# A nanobody against a VRR-NUC domain-containing protein

The target was a VRR-NUC domain-containing protein from Candidatus Magasanikbacteria.

Target sequence: MRPKSLKEKQIRQQVISYIKMKGYFWWYNLQGLGCFLGLPDIFLLCKGQLLGIEFKTEKGMQSDMQKNFEQLFGEHGGLYYVVRKLEDFLEIEKIFNYKIWRKSSISKSTS

Starting nanobody, numbered sequentially rather than by an antibody scheme: QVQLVESGGGLVQPGRSLRLSCAASGYTLSYYQMAWYRQAPGKQRELVASITNLGTTYYADSVKGRFTISRDNGKNTVYLQMNSLKPEDTAVYYCNVFLRGYWGQGTQVTVSS

The predicted pose of the binder on its target:
Amino acid sequence: MRPKSLKEKQIRQQVISYIKMKGYFWWYNLQGLGCFLGLPDIFLLCKGQLLGIEFKTEKGMQSDMQKNFEQLFGEHGGLYYVVRKLEDFLEIEKIFNYKIWRKSSISKSTS
Amino acid sequence: QVQLVESGGGLVQPGRSLRLSCAASGYTLSYYQMAWYRQAPGKQRELVASITNLGTTYYADSVKGRFTISRDNGKNTVYLQMNSLKPEDTAVYYCNVFLRGYWGQGTQVTVSS
Repeated sequence: MRPKSLKEKQIRQQVISYIKMKGYFWWYNLQGLGCFLGLPDIFLLCKGQLLGIEFKTEKGMQSDMQKNFEQLFGEHGGLYYVVRKLEDFLEIEKIFNYKIWRKSSISKSTS
Repeated sequence: QVQLVESGGGLVQPGRSLRLSCAASGYTLSYYQMAWYRQAPGKQRELVASITNLGTTYYADSVKGRFTISRDNGKNTVYLQMNSLKPEDTAVYYCNVFLRGYWGQGTQVTVSS
């Protein structure tokens, strides 16, 4: 697993906290034996659409392995995003129409 | 190396149409979510339209019903058809992979009587 900068970790934590609050189905990708090299930080699955989200600082760049994964993922219908701030994720959410993403049960349900 | 070139801008009267093109070399656009952005003088760049690699489209409220984003994967090109143009549409228009930070020169669209 490649080290992430402190700023990148803060961006990731902020966005994931938002994702958790909204109740989206997501999970971390941890690099290990047999994993595809270049996986994004998380996947998010909503109504059959698989989103790969890679967190970067404003000046952070994808590695060659991440670029290779992005190309293959997109070729096979995956949706790949580089997210650098919370507002980037809000734009993704907006584009996918709230009806596909939003789960009102979290805001209305008792724990 | 990825290069995206916007074209098709110009000076037109209100109510007229323009079609912008975004061509790429060294890059297969069909794998990516592509977007058109615009920036008017003194304003921040804003998202105008987007098309995913699956063909799902999005439009800003200010252009919905007037603009159409499309792609021709055989020509490795993305288009923005702009109908019923208004003076408020005057801006430099940019094509890019959605949420990427690199920007080319864009293409100027000016709507003036």

All structures and binding outcomes here were computed, and no affinity was measured.

## CDR3 and its neighbouring loops

The first candidate combined Y31F in CDR1 with L99G in CDR3. Y31 lay against the target's helical Q71, G74 and E75, and L99 against its D88 and I92. Predicted binding was far weaker than for the parent, the best design so far. No reliable pose emerged, leaving the two changes' effects unresolved.

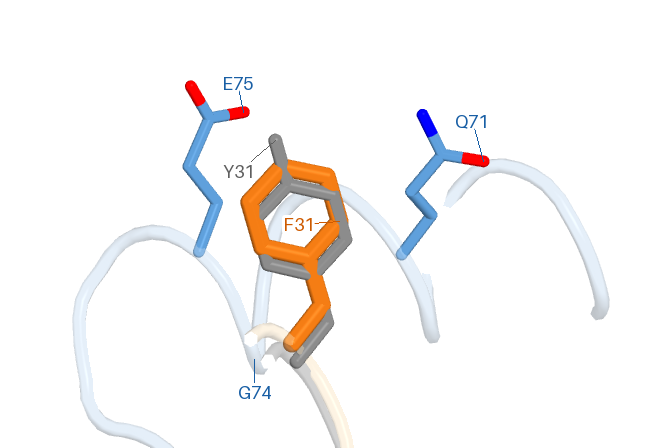
Y31F beside target Q71, G74 and E75, with the old side chain gray, the new one orange and target residues blue. In every panel, a dashed line is a polar contact in that particular model; the text goes by what most predictions agree on, which may be fewer bonds.

F98S and L99W altered adjacent CDR3 residues, of which F98 touched the target's Y81, E91, I92 and I95. This candidate scored far below the parent and could not be placed with confidence. Serine probably left a largely hydrophobic patch uncovered, while tryptophan may have crowded the leucine's site.

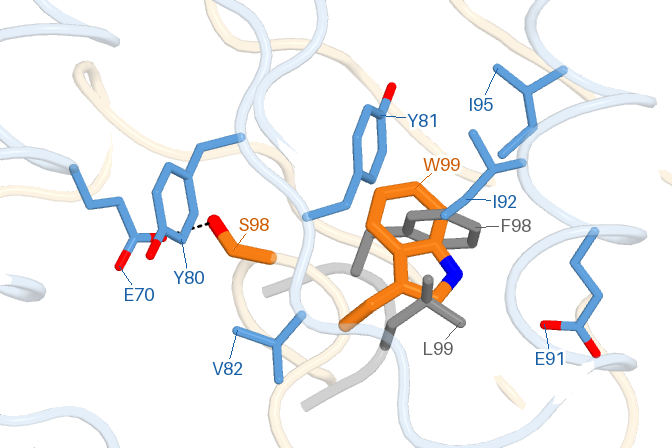
L99W and F98S near target Y81, V82, E91, I92 and I95.

Next came L54F in CDR2, where leucine met target G77, and R100K in CDR3, where arginine formed a salt bridge with target E70. The pair was predicted to impair binding. Yet F54 reached the target's Q49 and L79 as well, and K100 kept the bridge while hydrogen bonding to target Q62. The contacts did not explain the decline.

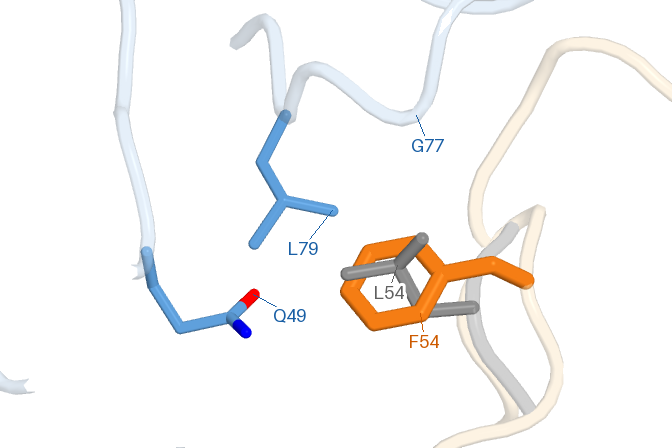
L54F with target Q49, G77 and L79.

Y31S and L99K replaced the tyrosine on the target's Q71–E75 stretch and the leucine on its D88 and I92. The candidate ranked worse. S31 touched only G74, and K99 formed salt bridges with target D88 and E91 but left I92. Charge pairing apparently did not repay the nonpolar contact lost at these positions.

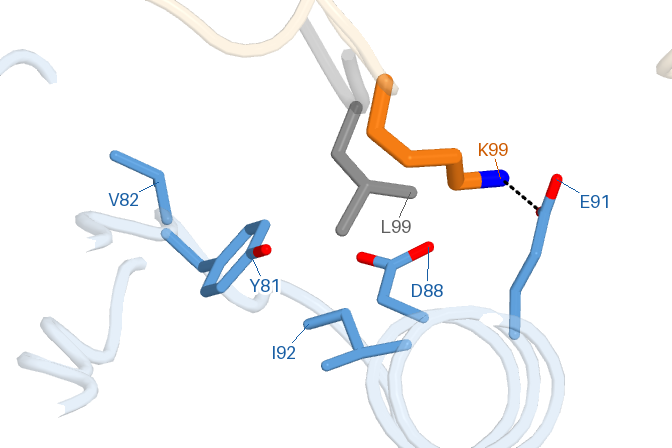
L99K among target D88, E91 and I92.

L99G, again removing the side chain that met target I92, was then paired with N53S. In CDR2, N53 hydrogen bonded to the backbone of target G74 and G78. Predicted binding was much weaker, with no dependable pose. The recurrence cast suspicion on the glycine, although serine may also have been too short for those bonds.

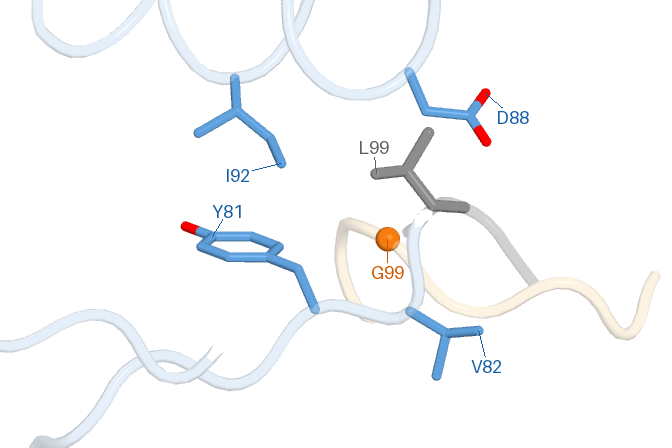
L99G near target Y81, V82, D88 and I92.

## CDR1 and the surrounding contacts

Y31K and Y32R put positive charges in place of the tyrosines lying along the target's E70–E75 helix. The design was predicted to bind worse. K31 bridged to target E75, but R32 only grazed E70, the pose shifted, and the binder's N53 lost its bond to G78. One new ion pair seemingly could not offset the disturbed fit.

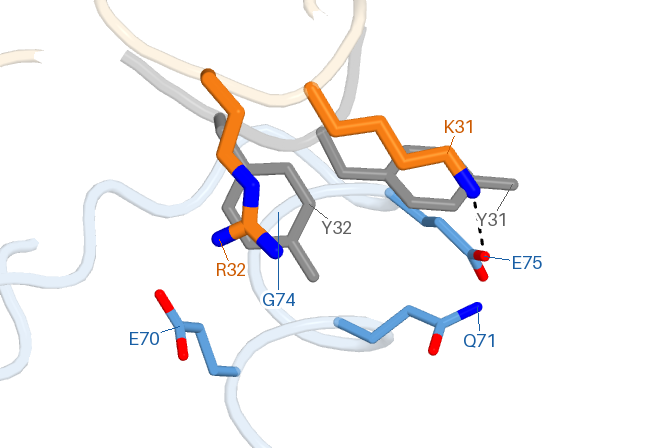
Y31K and Y32R facing target E70, Q71, G74 and E75.

The following candidate carried Y32K, at the tyrosine touching target E70, and G101R, at a CDR3 glycine with no steady contact. It scored above the parent and replaced it. K32 took over the E70 salt bridge from the binder's R100. R101 bridged to target E58 and D88, despite the nearby positive R84 and K85. The binder's Y31 also gained contact with E70, and its L99 with Y81. Arginine's reach into new surface plausibly helped, though neither change was isolated.

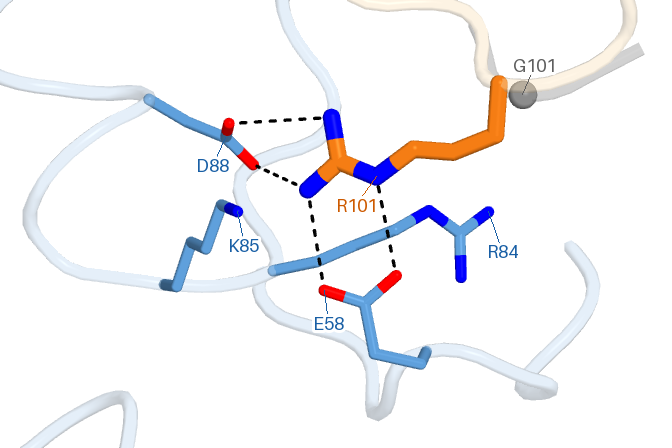
G101R with target E58, R84, K85 and D88.

Q33L changed a CDR1 glutamine that touched and hydrogen bonded to Y81 on a target strand, while T57D changed a CDR2 residue with no regular contact. Together they were predicted to impair binding severely. L33 met target Y81 and F96 but could not form the hydrogen bond, a likely cost. D57 stayed off the target, although an indirect effect remained possible.

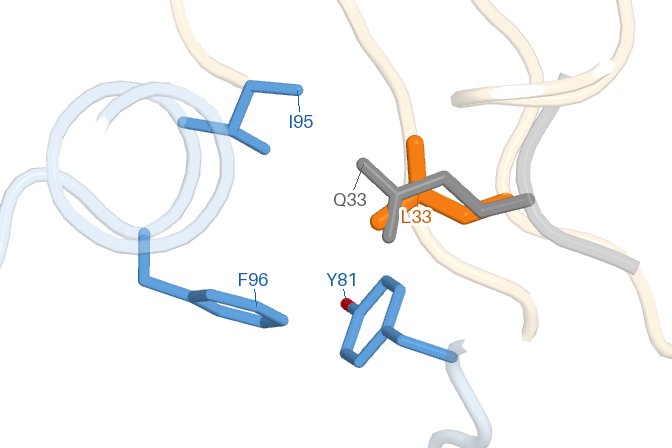
Q33L beside target Y81, I95 and F96.

Y31Q and N53L replaced the ring covering target E70, Q71 and G74 and the amide bonded to the G74 and G78 backbone. The candidate ranked far worse. Q31 merely brushed Q71 and E75, and L53 touched G74 without hydrogen bonding. Both losses probably loosened the hold on the end of this helix.

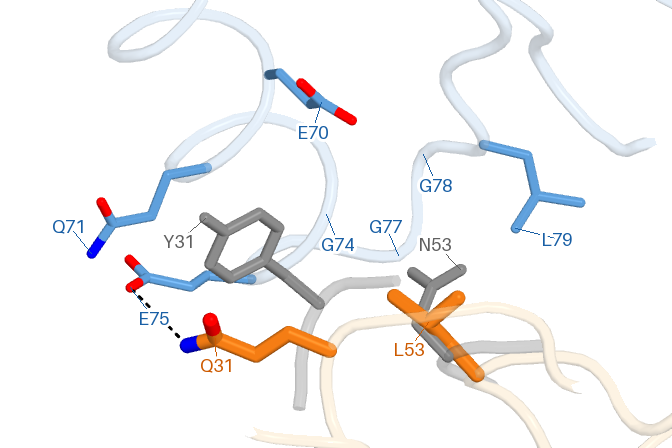
Y31Q and N53L near target E70, Q71, G74, E75 and G78.

K32F and Q33T exchanged the lysine paired with target E70 and the glutamine bonded to target Y81. Predicted binding was stronger, and this became the parent. F32 rested against E70, which regained its salt bridge with the binder's R100, although Y31 lost touch with it. T33 preserved the Y81 hydrogen bond. Position 32 thus seemed not to need a charge, and a smaller polar residue sufficed at 33.

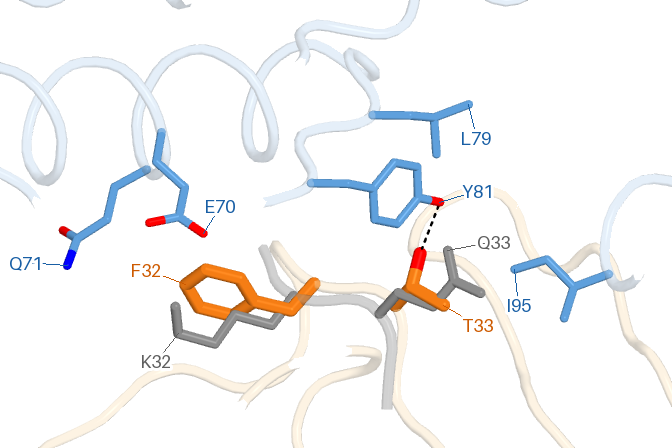
Q33T and K32F with target E70 and Y81.

## The edges of the interface

Y58E replaced a CDR2 tyrosine lying on target K94 and I95. It came with R101Y, at an arginine that now touched target R84 and hydrogen bonded to the backbone of target E58. The pair scored far below the parent. The new glutamate kept the tyrosine's partners but probably suited I95 poorly. Y101 hydrogen bonded to target D88, giving up the link to the target's E58 and the positive charge.

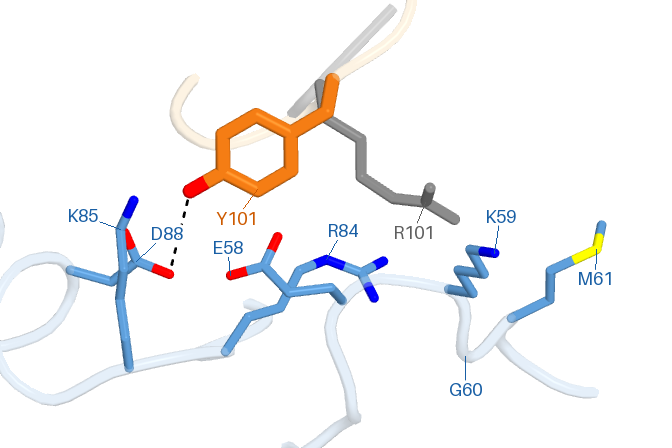
R101Y near target E58, R84, K85 and D88.

Y58F removed the hydroxyl from the ring on target K94 and I95, and R100I replaced the arginine bridged to target E70. The design was predicted to bind far worse, and its pose was uncertain. Losing the charge was the more drastic change and the likelier cause, though the hydroxyl could also have mattered.

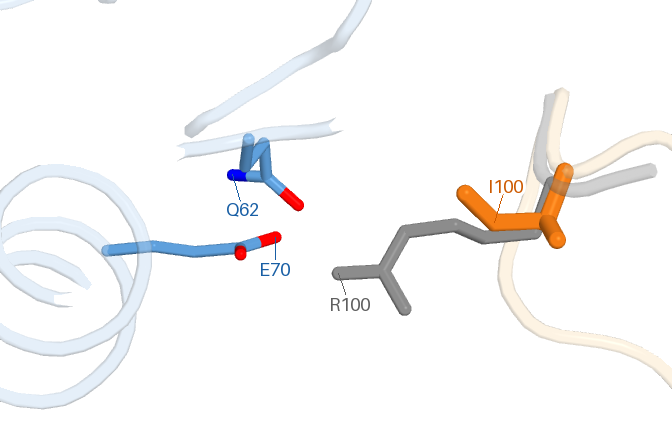
R100I, laid onto the parent's pose, beside target Q62 and E70.

Both Y27L and F32L fell in CDR1, where Y27 had no stable target contact and F32 leaned on target E70. The candidate ranked better and was carried forward. L27 remained off the target and L32 kept the E70 contact. The binder's Y31 regained E70, while its R101 left target R84. Smaller side chains may have let the loop settle, but the contacts offered no clear explanation.

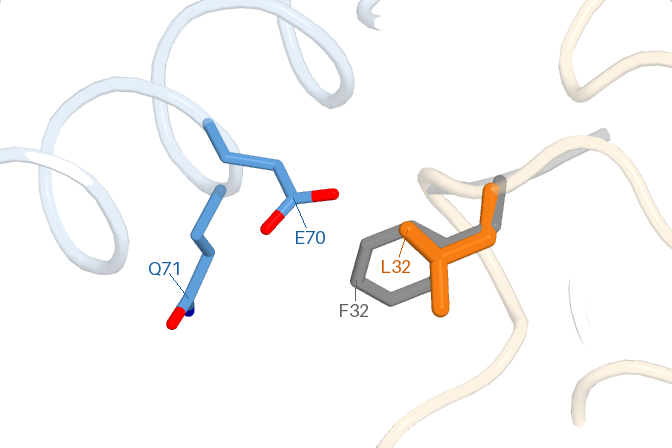
F32L next to target E70 and Q71.

## CDR2 and the hydrophobic centre

T56N, at a CDR2 position without steady contact, accompanied L99G, whose leucine now touched target Y81, D88 and I92. Predicted binding was far weaker. N56 only skimmed target Q49, and G99 held no lasting contact. Every candidate with this glycine had fared very poorly, suggesting that the leucine filled an important space.

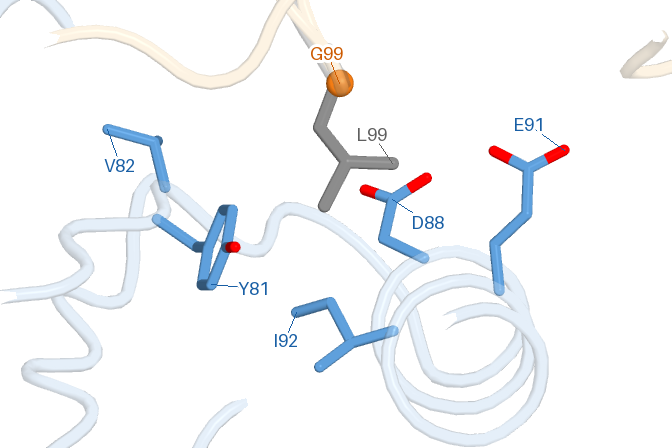
L99G with target Y81, D88 and I92.

S50N enlarged a CDR2 serine that lightly touched target I95, and L99D made the leucine on target Y81, D88 and I92 acidic. These changes were predicted to impair binding greatly. N50 met I95 more fully, but the binder's T52 lost target F96. D99 touched target V82 and sat near D88, so repulsion probably compounded the loss of hydrophobic contact.

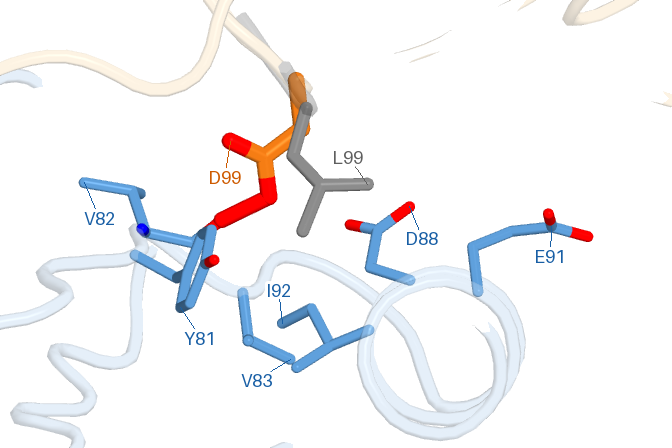
L99D near target V82, D88 and I92.

Y31F, at the ring on target E70, Q71 and G74, was paired with L54N, at the leucine on target G77 and L79. Predicted binding was essentially unchanged, and the parent was retained. F31 kept the same partners, N54 hydrogen bonded to the G77 backbone, and the binder's T56 reached target F96. The tyrosine's hydroxyl therefore appeared dispensable, pointing to L99G as the first candidate's problem.

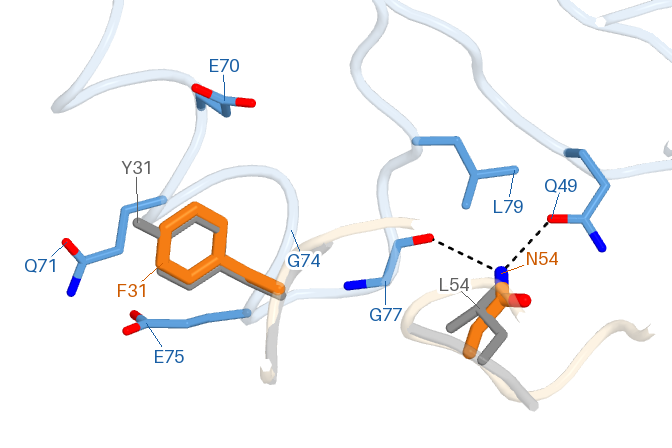
Y31F and L54N with target E70, Q71, G74, G77 and L79.

## What the target wants from a binder

The best design carried Y27L, Y32L, Q33T and G101R. It ranked far better than the start, with a confidently predicted interface.

Final sequence: QVQLVESGGGLVQPGRSLRLSCAASGLTLSYLTMAWYRQAPGKQRELVASITNLGTTYYADSVKGRFTISRDNGKNTVYLQMNSLKPEDTAVYYCNVFLRRYWGQGTQVTVSS

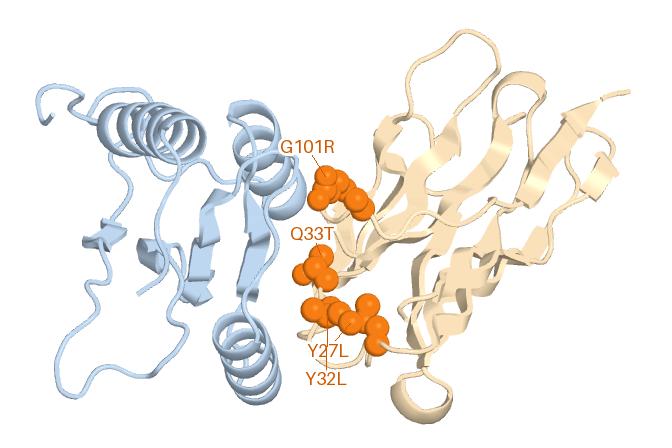
The final complex, with the target pale blue, the binder pale orange and side chains differing from the start as orange spheres.

The predictions favored a hydrophobic centre, with the binder's F98 and L99 covering target Y81, I92 and I95, and its Y58 beside them on K94 and I95. Along the target's E70–E75 helix, they favored an aromatic ring at binder position 31 and accepted several side chains at 32, with leucine in the best design. The preferred polar anchors were threonine at 33, bonded to target Y81, and asparagine at 53, bonded to the target backbone. Arginines at 100 and 101 suited target E70 and E58.

Because changes came in pairs, these assignments remain inferences. The predictions argued most consistently against replacing L99, whether with glycine, tryptophan or a charged residue. They also disfavored designs that lost the ring at 31, the hydrogen bonds at 33 or 53, or either CDR3 arginine, even when new contacts appeared in exchange.